Engineer: What surface does this binder cover on its target, a winged helix-turn-helix domain-containing protein from Sphingobium?

Analyst: It spans the N-terminal helix and a group of helices and loops toward the C-terminus, a largely hydrophobic patch bordered by arginines. All structures and binding effects here are computed, not measured.

Engineer: The target sequence is: MPDLIGRAARLGCPLMIRDLPSAVRLDDLDSGHWRKGCDAAEPILLWQEADDARARTSAILSGADEVIGPWMDRDEALARLIRLSKRPGDRGRRMVLGDLDIDLIAHSARRGGRALGLLAREYELLLHLARHCGRVQSRQTLLQTIWRLGFDPGTNVVQVHISRLRAKLDRGFARPMLHTVRGAGYCLTVAG

The starting design, a 90-residue minibinder with three helices, is: SKKKKAKELKEILTELEKLLEKQFKKVKKQIKDSDDDDDDDYNDQILKDMKKQLKKLKKAKKANPDDPKSQKKALQVIQVVFILLEMFYQ

Modelled complex:
């Protein structure tokens, strides 16, 4: 799998960034496209293939929040990713919504003291919905944010992951937190 | 080196088809061997998506490897197949 991912990336297939926080926008520093549609609400993370400190400095001064690349020490890159994932609404190590407790460092969650056992994409999905608590998130938004797809794949990947998350999050609790809003999307609420 | 890129693309498509076919059979066997009826609808949705992408992989392999539109579509199919396979590699 990793070998195929690298080979596809060299042919122009977008990277699948499973280790990055879902609320972080990744773009290519050299493409110039990262400046288009800059949304002040989401951090901008740039991939820089060659270690060019001047280009990196210019990108940061132009609004990029972090730059990483293959030349960077792995622990340093991870530290920058963790720092970038800490937004004003995600202060510290934890996010708490009612009886839901999300650990932003360990990438895990508990509800009512029970560990949820989330897989990586289920955690990313939960975190995104929690950051937008009370607001309906469309299938298209989730595809773009969680899977970073610029097209509709014509699959049930969102529905399947929502179902897996709902089973782990709400099973055994009197008040469900994860709701399907028919025709519009999905929503996480504290009150049920 | 367009010839080299076209060959590499076709090799990637072929390898992904093999991986997806293997995983499709594995999931289909798991459904038959399971006594748990409650999750059948989601397994059916996964199998349907895999079958659809297998058809798209085969179509992409037959397309003109030098056509930029065909190359773009092939890369999109590759990306979707990676997303499906990701559900089984944890």
């Amino acid at each position: 799998m990793p070998d195929l991912i690298g080979r596809a990336a060299r042919l122009g297939c977008p990277l699948m960034i499973r280790d990055l926080p879902s609320a972080v926008r990744l773009d290519d520093l050299d493409s110039g496209h990262w400046r288009k549609g800059c949304d002040a609400a989401e951090p901008i993370l740039l991939w820089q293939e060659a270690d060019d400190a001047r280009a990196r400095t210019s990108a940061i001064l132009s609004g990029a929040d972090e730059v990483i690349g293959p030349w960077m020490d792995r622990d340093e890159a991870l530290a920058r990713l963790i720092r970038l994932s800490k937004r004003p609404g995600d202060r510290g190590r934890r996010m708490v919504l009612g009886d839901l407790d999300i650990d932003l460092i360990a990438h895990s969650a508990r509800r009512g003291g029970r560990a949820l056992g989330l897989l990586a994409r289920e955690y990313e999905l939960l975190l995104h919905l929690a950051r937008h608590c009370g607001r309906v998130q469309s299938r298209q938004t989730l595809l773009q944010t969680i899977w970073r797809l610029g097209f509709d794949p014509g699959t049930n990947v969102v529905q399947v992951h929502i179902s897996r998350l709902r089973a782990k999050l709400d099973r055994g609790f009197a008040r469900p937190m994860l709701h399907t809003v028919r025709g519009a999307g999905y929503c996480l609420t504290v009150a049920g | 080196s367009k010839k080299k890129k076209a060959k590499e693309l076709k090799e990637i498509l072929t390898e992904l088809e093999k991986l997806l076919e293997k995983q499709f059979k594995k999931v289909k066997k798991q459904i038959k061997d399971s006594d748990d009826d409650d999750d059948d609808d989601y397994n059916d949705q996964i199998l349907k998506d895999m079958k659809k992408q297998l058809k798209k992989l085969k179509k992409a392999k037959k397309a003109n490897p030098d056509d930029p539109k065909s190359q773009k579509k092939a890369l999109q199919v590759i990306q979707v197949v990676f997303i499906l396979l990701e559900m089984f590699y944890q």

For the first round, is p.Asp38Glu/p.Asp49Gln/p.Lys52Leu/p.Gln53Leu beneficial, detrimental or neutral?

Analyst: Beneficial, by prediction, so it becomes the running best. The binder's loop gains salt bridges from Glu38 and Asp39 to target Arg171. In helix 2, Gln49 keeps a hydrogen bond to the backbone of target Asn156 but loses the one to its side chain. Leu52 gives up lysine's bond to target Gly154, and both new leucines only graze target Thr155. No single substitution can take the credit.

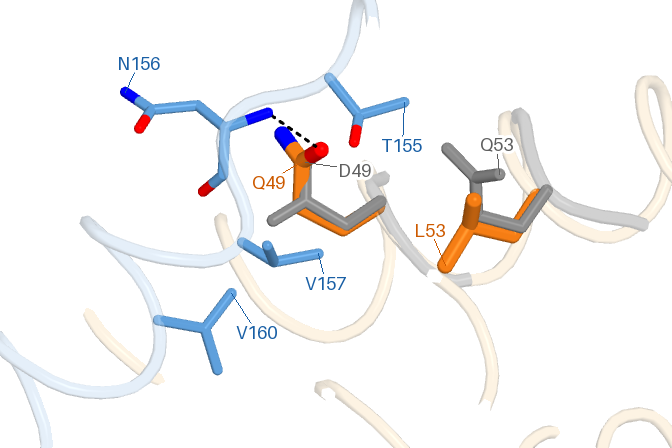
Binder p.Asp49Gln/p.Gln53Leu near target Thr155, Asn156, Val157 and Val160, with old side chains gray, new ones orange and target residues blue. Here and below, any dashes link polar atoms that lie close in one sampled model; a bond that most other predictions lack is treated as absent in the text.

Engineer: What binding outcome is expected for p.Glu38Lys/p.Gln49Leu/p.Leu52Lys/p.Gln79Met?

Analyst: Likely much impaired, with no reliable placement on the target. Lys38 may repel target Arg171, and Leu49's side chain cannot hydrogen-bond to target Asn156. The binder also loses Gln79, which rests against target Leu149 and Phe151.

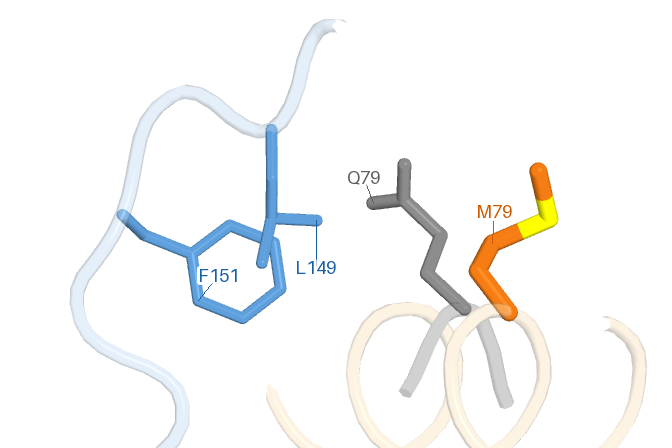
Binder p.Gln79Met overlaid on the earlier pose, beside target Leu149 and Phe151.

Engineer: How does p.Asp36Asn/p.Gln76Ile/p.Glu86Asp affect binding strength?

Analyst: Predicted strength drops sharply, and the binding mode becomes uncertain. In the running best, Asp36 has no steady partner, Gln76 touches target Phe151, and Glu86 bonds to target Arg121 and Trp147. The shorter aspartate may not reach them, though it isn't tested alone.

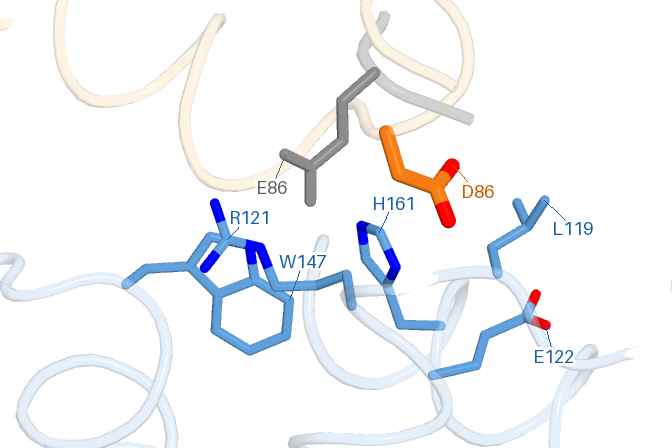
Binder p.Glu86Asp overlaid on the earlier pose, near target Arg121, Trp147 and His161.

Engineer: Would swapping in p.Val80Gln improve our hit?

Analyst: No, the prediction is a major setback, with no dependable complex. Val80, in binder helix 3, nestles among target Phe151, Pro153 and Val157. A longer, polar side chain probably fits that hydrophobic site poorly.

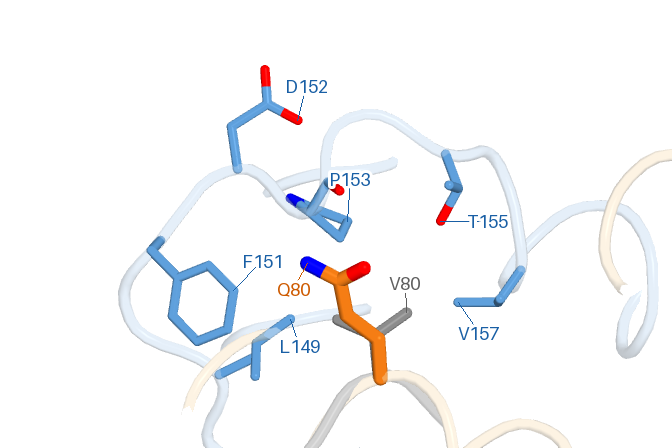
Binder p.Val80Gln overlaid on the earlier pose, near target Phe151, Pro153 and Val157.

Engineer: How does p.Gln49Thr/p.Leu84Ile/p.Glu86Phe compare with the running best?

Analyst: It probably underperforms badly, and its position is unresolved. Phenylalanine cannot replace Glu86's salt bridge to target Arg121. Branching near the backbone at binder positions 49 and 84 may also disturb their fit against target Asn156 and Val160.

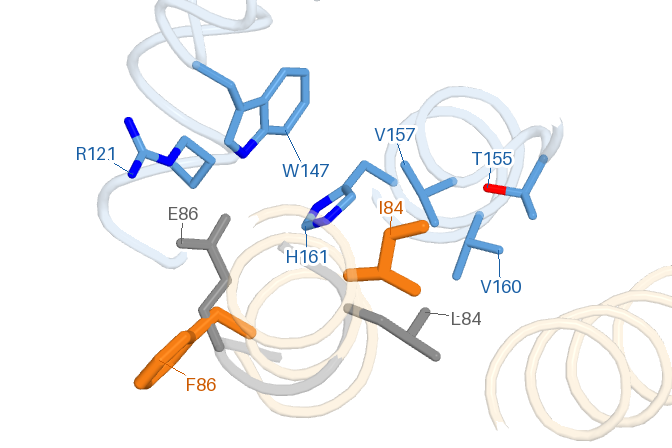
Binder p.Leu84Ile/p.Glu86Phe overlaid on the earlier pose, near target Arg121, Trp147 and Val160.

Engineer: If built, would p.Asp36Asn/p.Gln49His/p.Leu84Val/p.Gln90Phe beat the running best?

Analyst: Probably not; it is predicted to fall far short, without a credible docked structure. His49 may lose the bond to target Asn156, and Val84 may not reach target Val160. Binder Asp36 and Gln90 have little contact to lose.

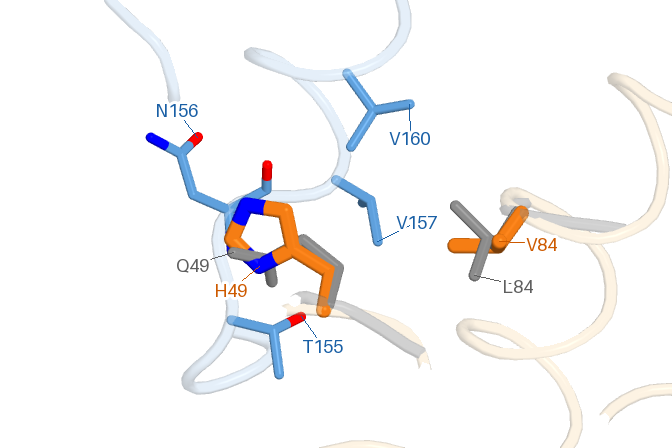
Binder p.Gln49His/p.Leu84Val overlaid on the earlier pose, near target Asn156 and Val160.

Engineer: Which label fits p.Gln49Asp?

Analyst: Beneficial, as modelled, and it is the new running best. The restored aspartate touches target Thr155 and hydrogen-bonds to both the backbone and side chain of target Asn156. A short carboxylate seems well suited to this spot just before a target helix, so the first round's gain probably came from its other substitutions. Binder Glu86 and Tyr89 now reach target Arg18, while the loop lets go of target Arg171.

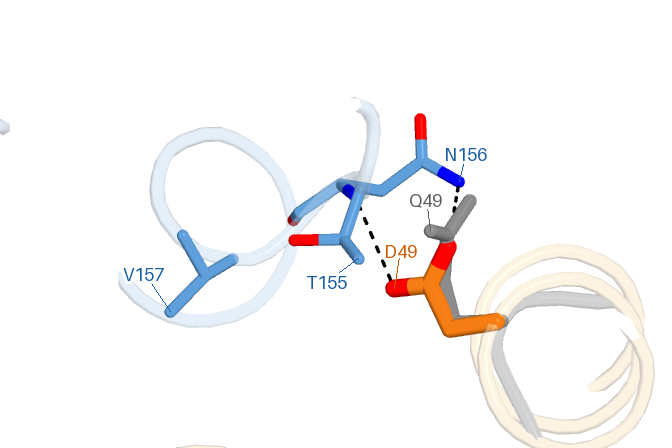
Binder p.Gln49Asp beside target Thr155, Asn156 and Val157.

Engineer: What should we expect from p.Glu8Phe/p.Asp41His/p.Gln79Val/p.Gln90Glu?

Analyst: Binding is likely severely impaired, and no trustworthy arrangement emerges. Phe8 removes helix 1's Glu8 salt bridge to target Arg7, and Val79 cannot make glutamine's hydrogen bond to the backbone of target Pro14. Binder Gln90, whose backbone bonds to target Arg18, changes too, so the cause is unsettled.

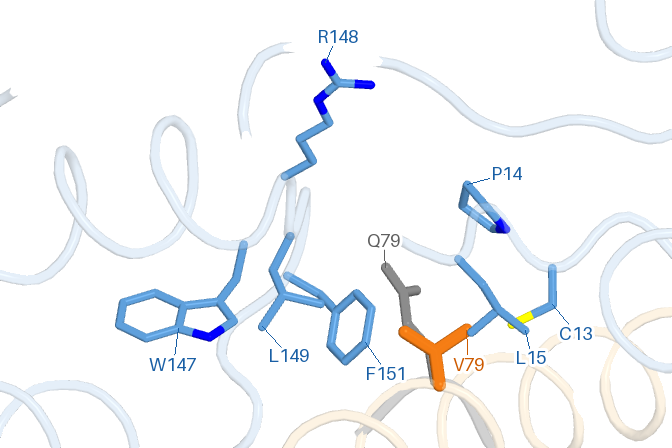
Binder p.Gln79Val overlaid on the earlier pose, near target Cys13, Pro14 and Leu149.

Engineer: What is the impact of p.Met87Glu?

Analyst: Computed binding strength decreases greatly. Met87 lies against target Val160, His161 and Arg164. Glutamate hydrogen-bonds to that histidine and forms a salt bridge with the arginine, but loses the valine, while binder Ile83 loses target Val157. The new bonds may not repay the cost of partly burying a charge.

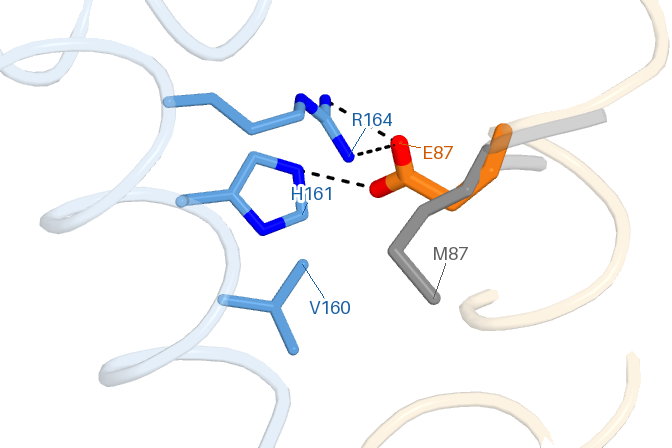
Binder p.Met87Glu beside target Val160, His161 and Arg164.

Engineer: Would p.Glu8Tyr/p.Gln76Met/p.Glu86Gln/p.Tyr89Gln be an upgrade?

Analyst: No, it is a large predicted setback, and the binder finds no convincing position. It removes the charges that pair with target Arg7 and Arg121, a plausible cause. It also replaces side chains touching target Phe151 and Met1.

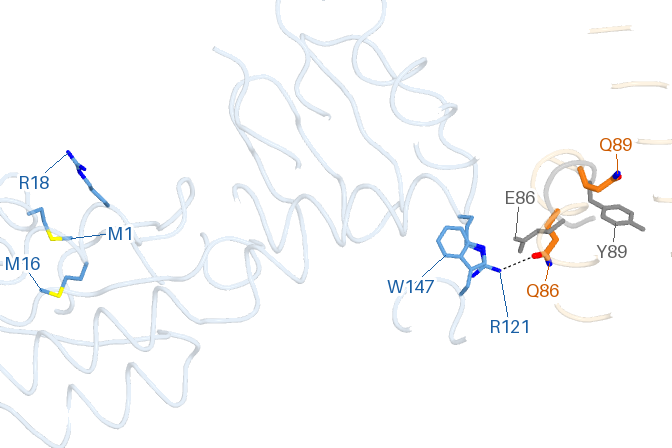
Binder p.Glu86Gln/p.Tyr89Gln near target Met1, Arg18 and Arg121.

Engineer: How do you rate p.Gln30Lys/p.Leu52Lys/p.Gln90Asn?

Analyst: It probably underperforms the running best. Lys52 regains the bond to target Gly154, but Asn90 loses the backbone bond to target Arg18, and binder Tyr42 shifts from target Val160 to Ser163. Binder position 30 has no steady contact either way.

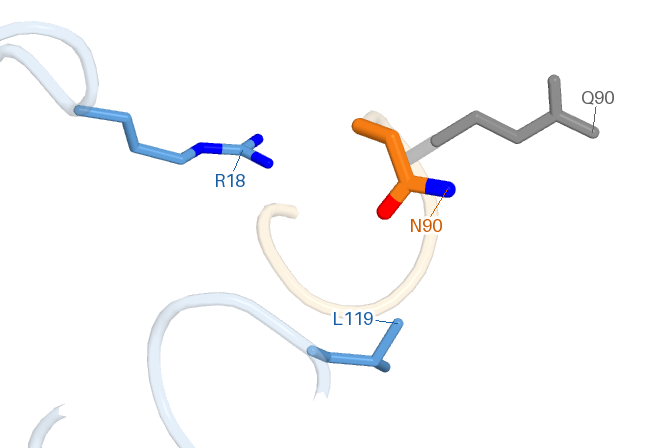
Binder p.Gln90Asn near target Arg18 and Leu119.

Engineer: Would p.Leu16Trp/p.Gln45His/p.Ile46Tyr/p.Val80Leu bind better if made?

Analyst: Probably not; it is expected to fall well short. His45 adds a hydrogen bond to target Gln159, and Leu80 reaches target Leu149. However, Trp16 loses leucine's contact with target Leu4, and Tyr46 only brushes target Val160, which isoleucine sat against. The bulkier residues may fit poorly.

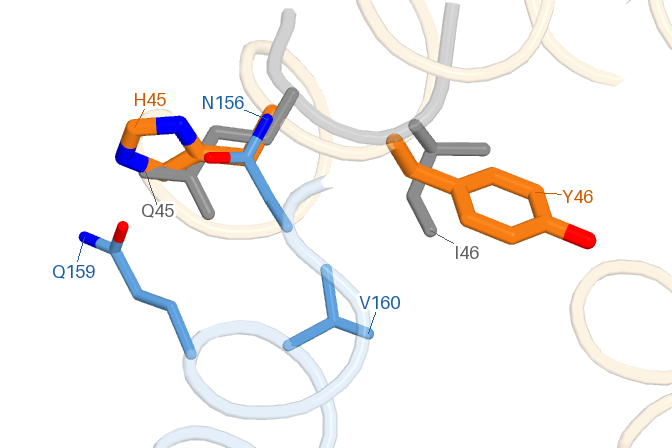
Binder p.Gln45His/p.Ile46Tyr near target Asn156, Gln159 and Val160.

Engineer: How would you classify p.Glu8Gly/p.Ile46His/p.Glu86Asp?

Analyst: Strongly detrimental in the prediction, with no settled binding mode. Gly8 removes a salt bridge to target Arg7 and may loosen helix 1. His46 brings polarity to the site facing target Val160, and Asp86 shortens the reach toward target Arg121. Any of these could be responsible.

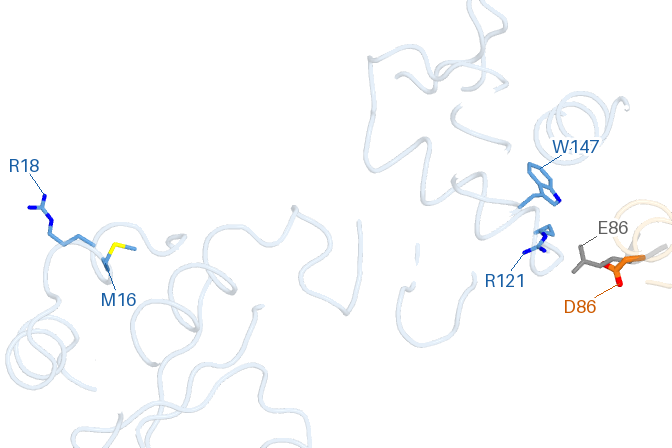
Binder p.Glu86Asp near target Met16, Arg18, Arg121 and Trp147.

Engineer: What is the outlook for p.Leu52Ile?

Analyst: Likely impaired relative to the running best. Isoleucine sits more firmly against target Thr155, so the local contacts don't explain it. Farther away, binder Glu86 and Tyr89 lose target Arg18. Leucine's greater preference for helices may matter.

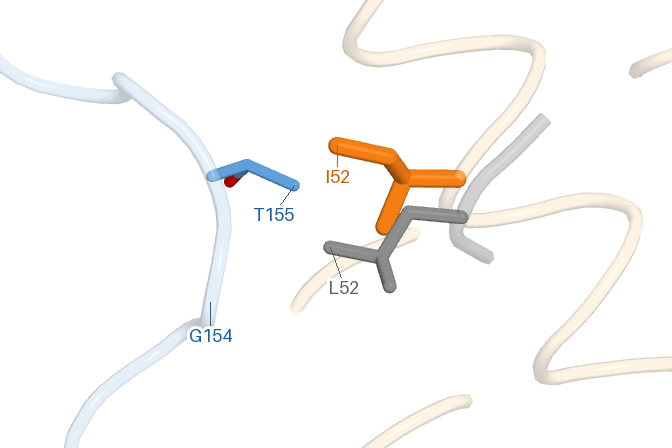
Binder p.Leu52Ile beside target Gly154 and Thr155.

Engineer: What does p.Gln45Met/p.Met87Gln/p.Tyr89Lys do to binding?

Analyst: Predicted binding strength increases, and all three substitutions are kept. Met45 retains glutamine's contacts with target Asn156 and Gln159 and adds target Val160. Gln87 leaves that valine but stays against target His161, and its backbone bonds to target Arg164. Lys89 hardly reaches target Met1 and loses tyrosine's backbone bond to target Arg18. Methionine may take over covering the valine, but no variant separates these effects.

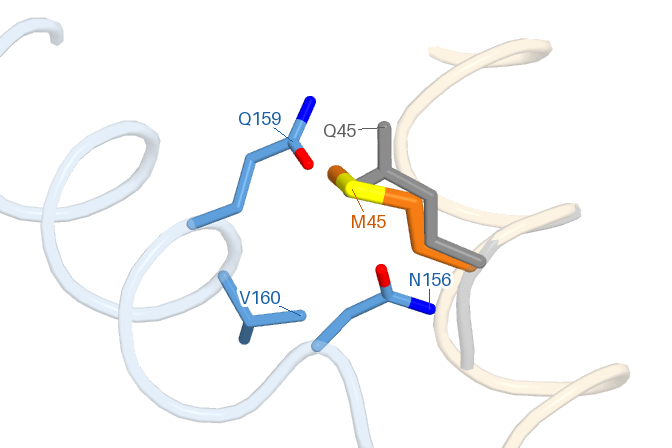
Binder p.Gln45Met beside target Asn156, Gln159 and Val160.

Engineer: Which design is best overall?

Analyst: That last one, which has a confidently modelled interface and is predicted to bind far better than the start. It carries p.Asp38Glu/p.Gln45Met/p.Lys52Leu/p.Gln53Leu/p.Met87Gln/p.Tyr89Lys, and its sequence is: SKKKKAKELKEILTELEKLLEKQFKKVKKQIKDSDDDEDDDYNDMILKDMKLLLKKLKKAKKANPDDPKSQKKALQVIQVVFILLEQFKQ

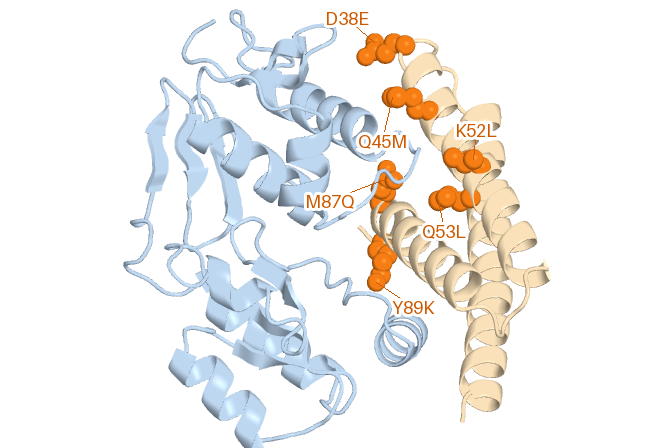
The final complex, with the target pale blue, the binder pale orange and side chains that differ from the start as orange spheres.

Engineer: So what does this target want from a binder?

Analyst: The predictions favor a hydrophobic center with well-placed polar groups around it. Binder Val80 meets target Phe151 and Pro153, while Met45 and Ile46 cover target Val160. Binder Phe82 and Ile83, never varied, lie against the target's N-terminal helix and the patch around Trp147, respectively.

Among the binder's polar residues, aspartate is favored over glutamine at 49 for bonding to target Asn156. Glu8 and Glu86 pair with target Arg7 and Arg121 and look worth keeping, although they only change alongside other substitutions.

In the binder, the predictions argue against glutamine at 80, glutamate at 87, isoleucine at 52 and, less certainly, rings at 46. An added hydrogen bond or salt bridge is not enough if the surrounding fit suffers.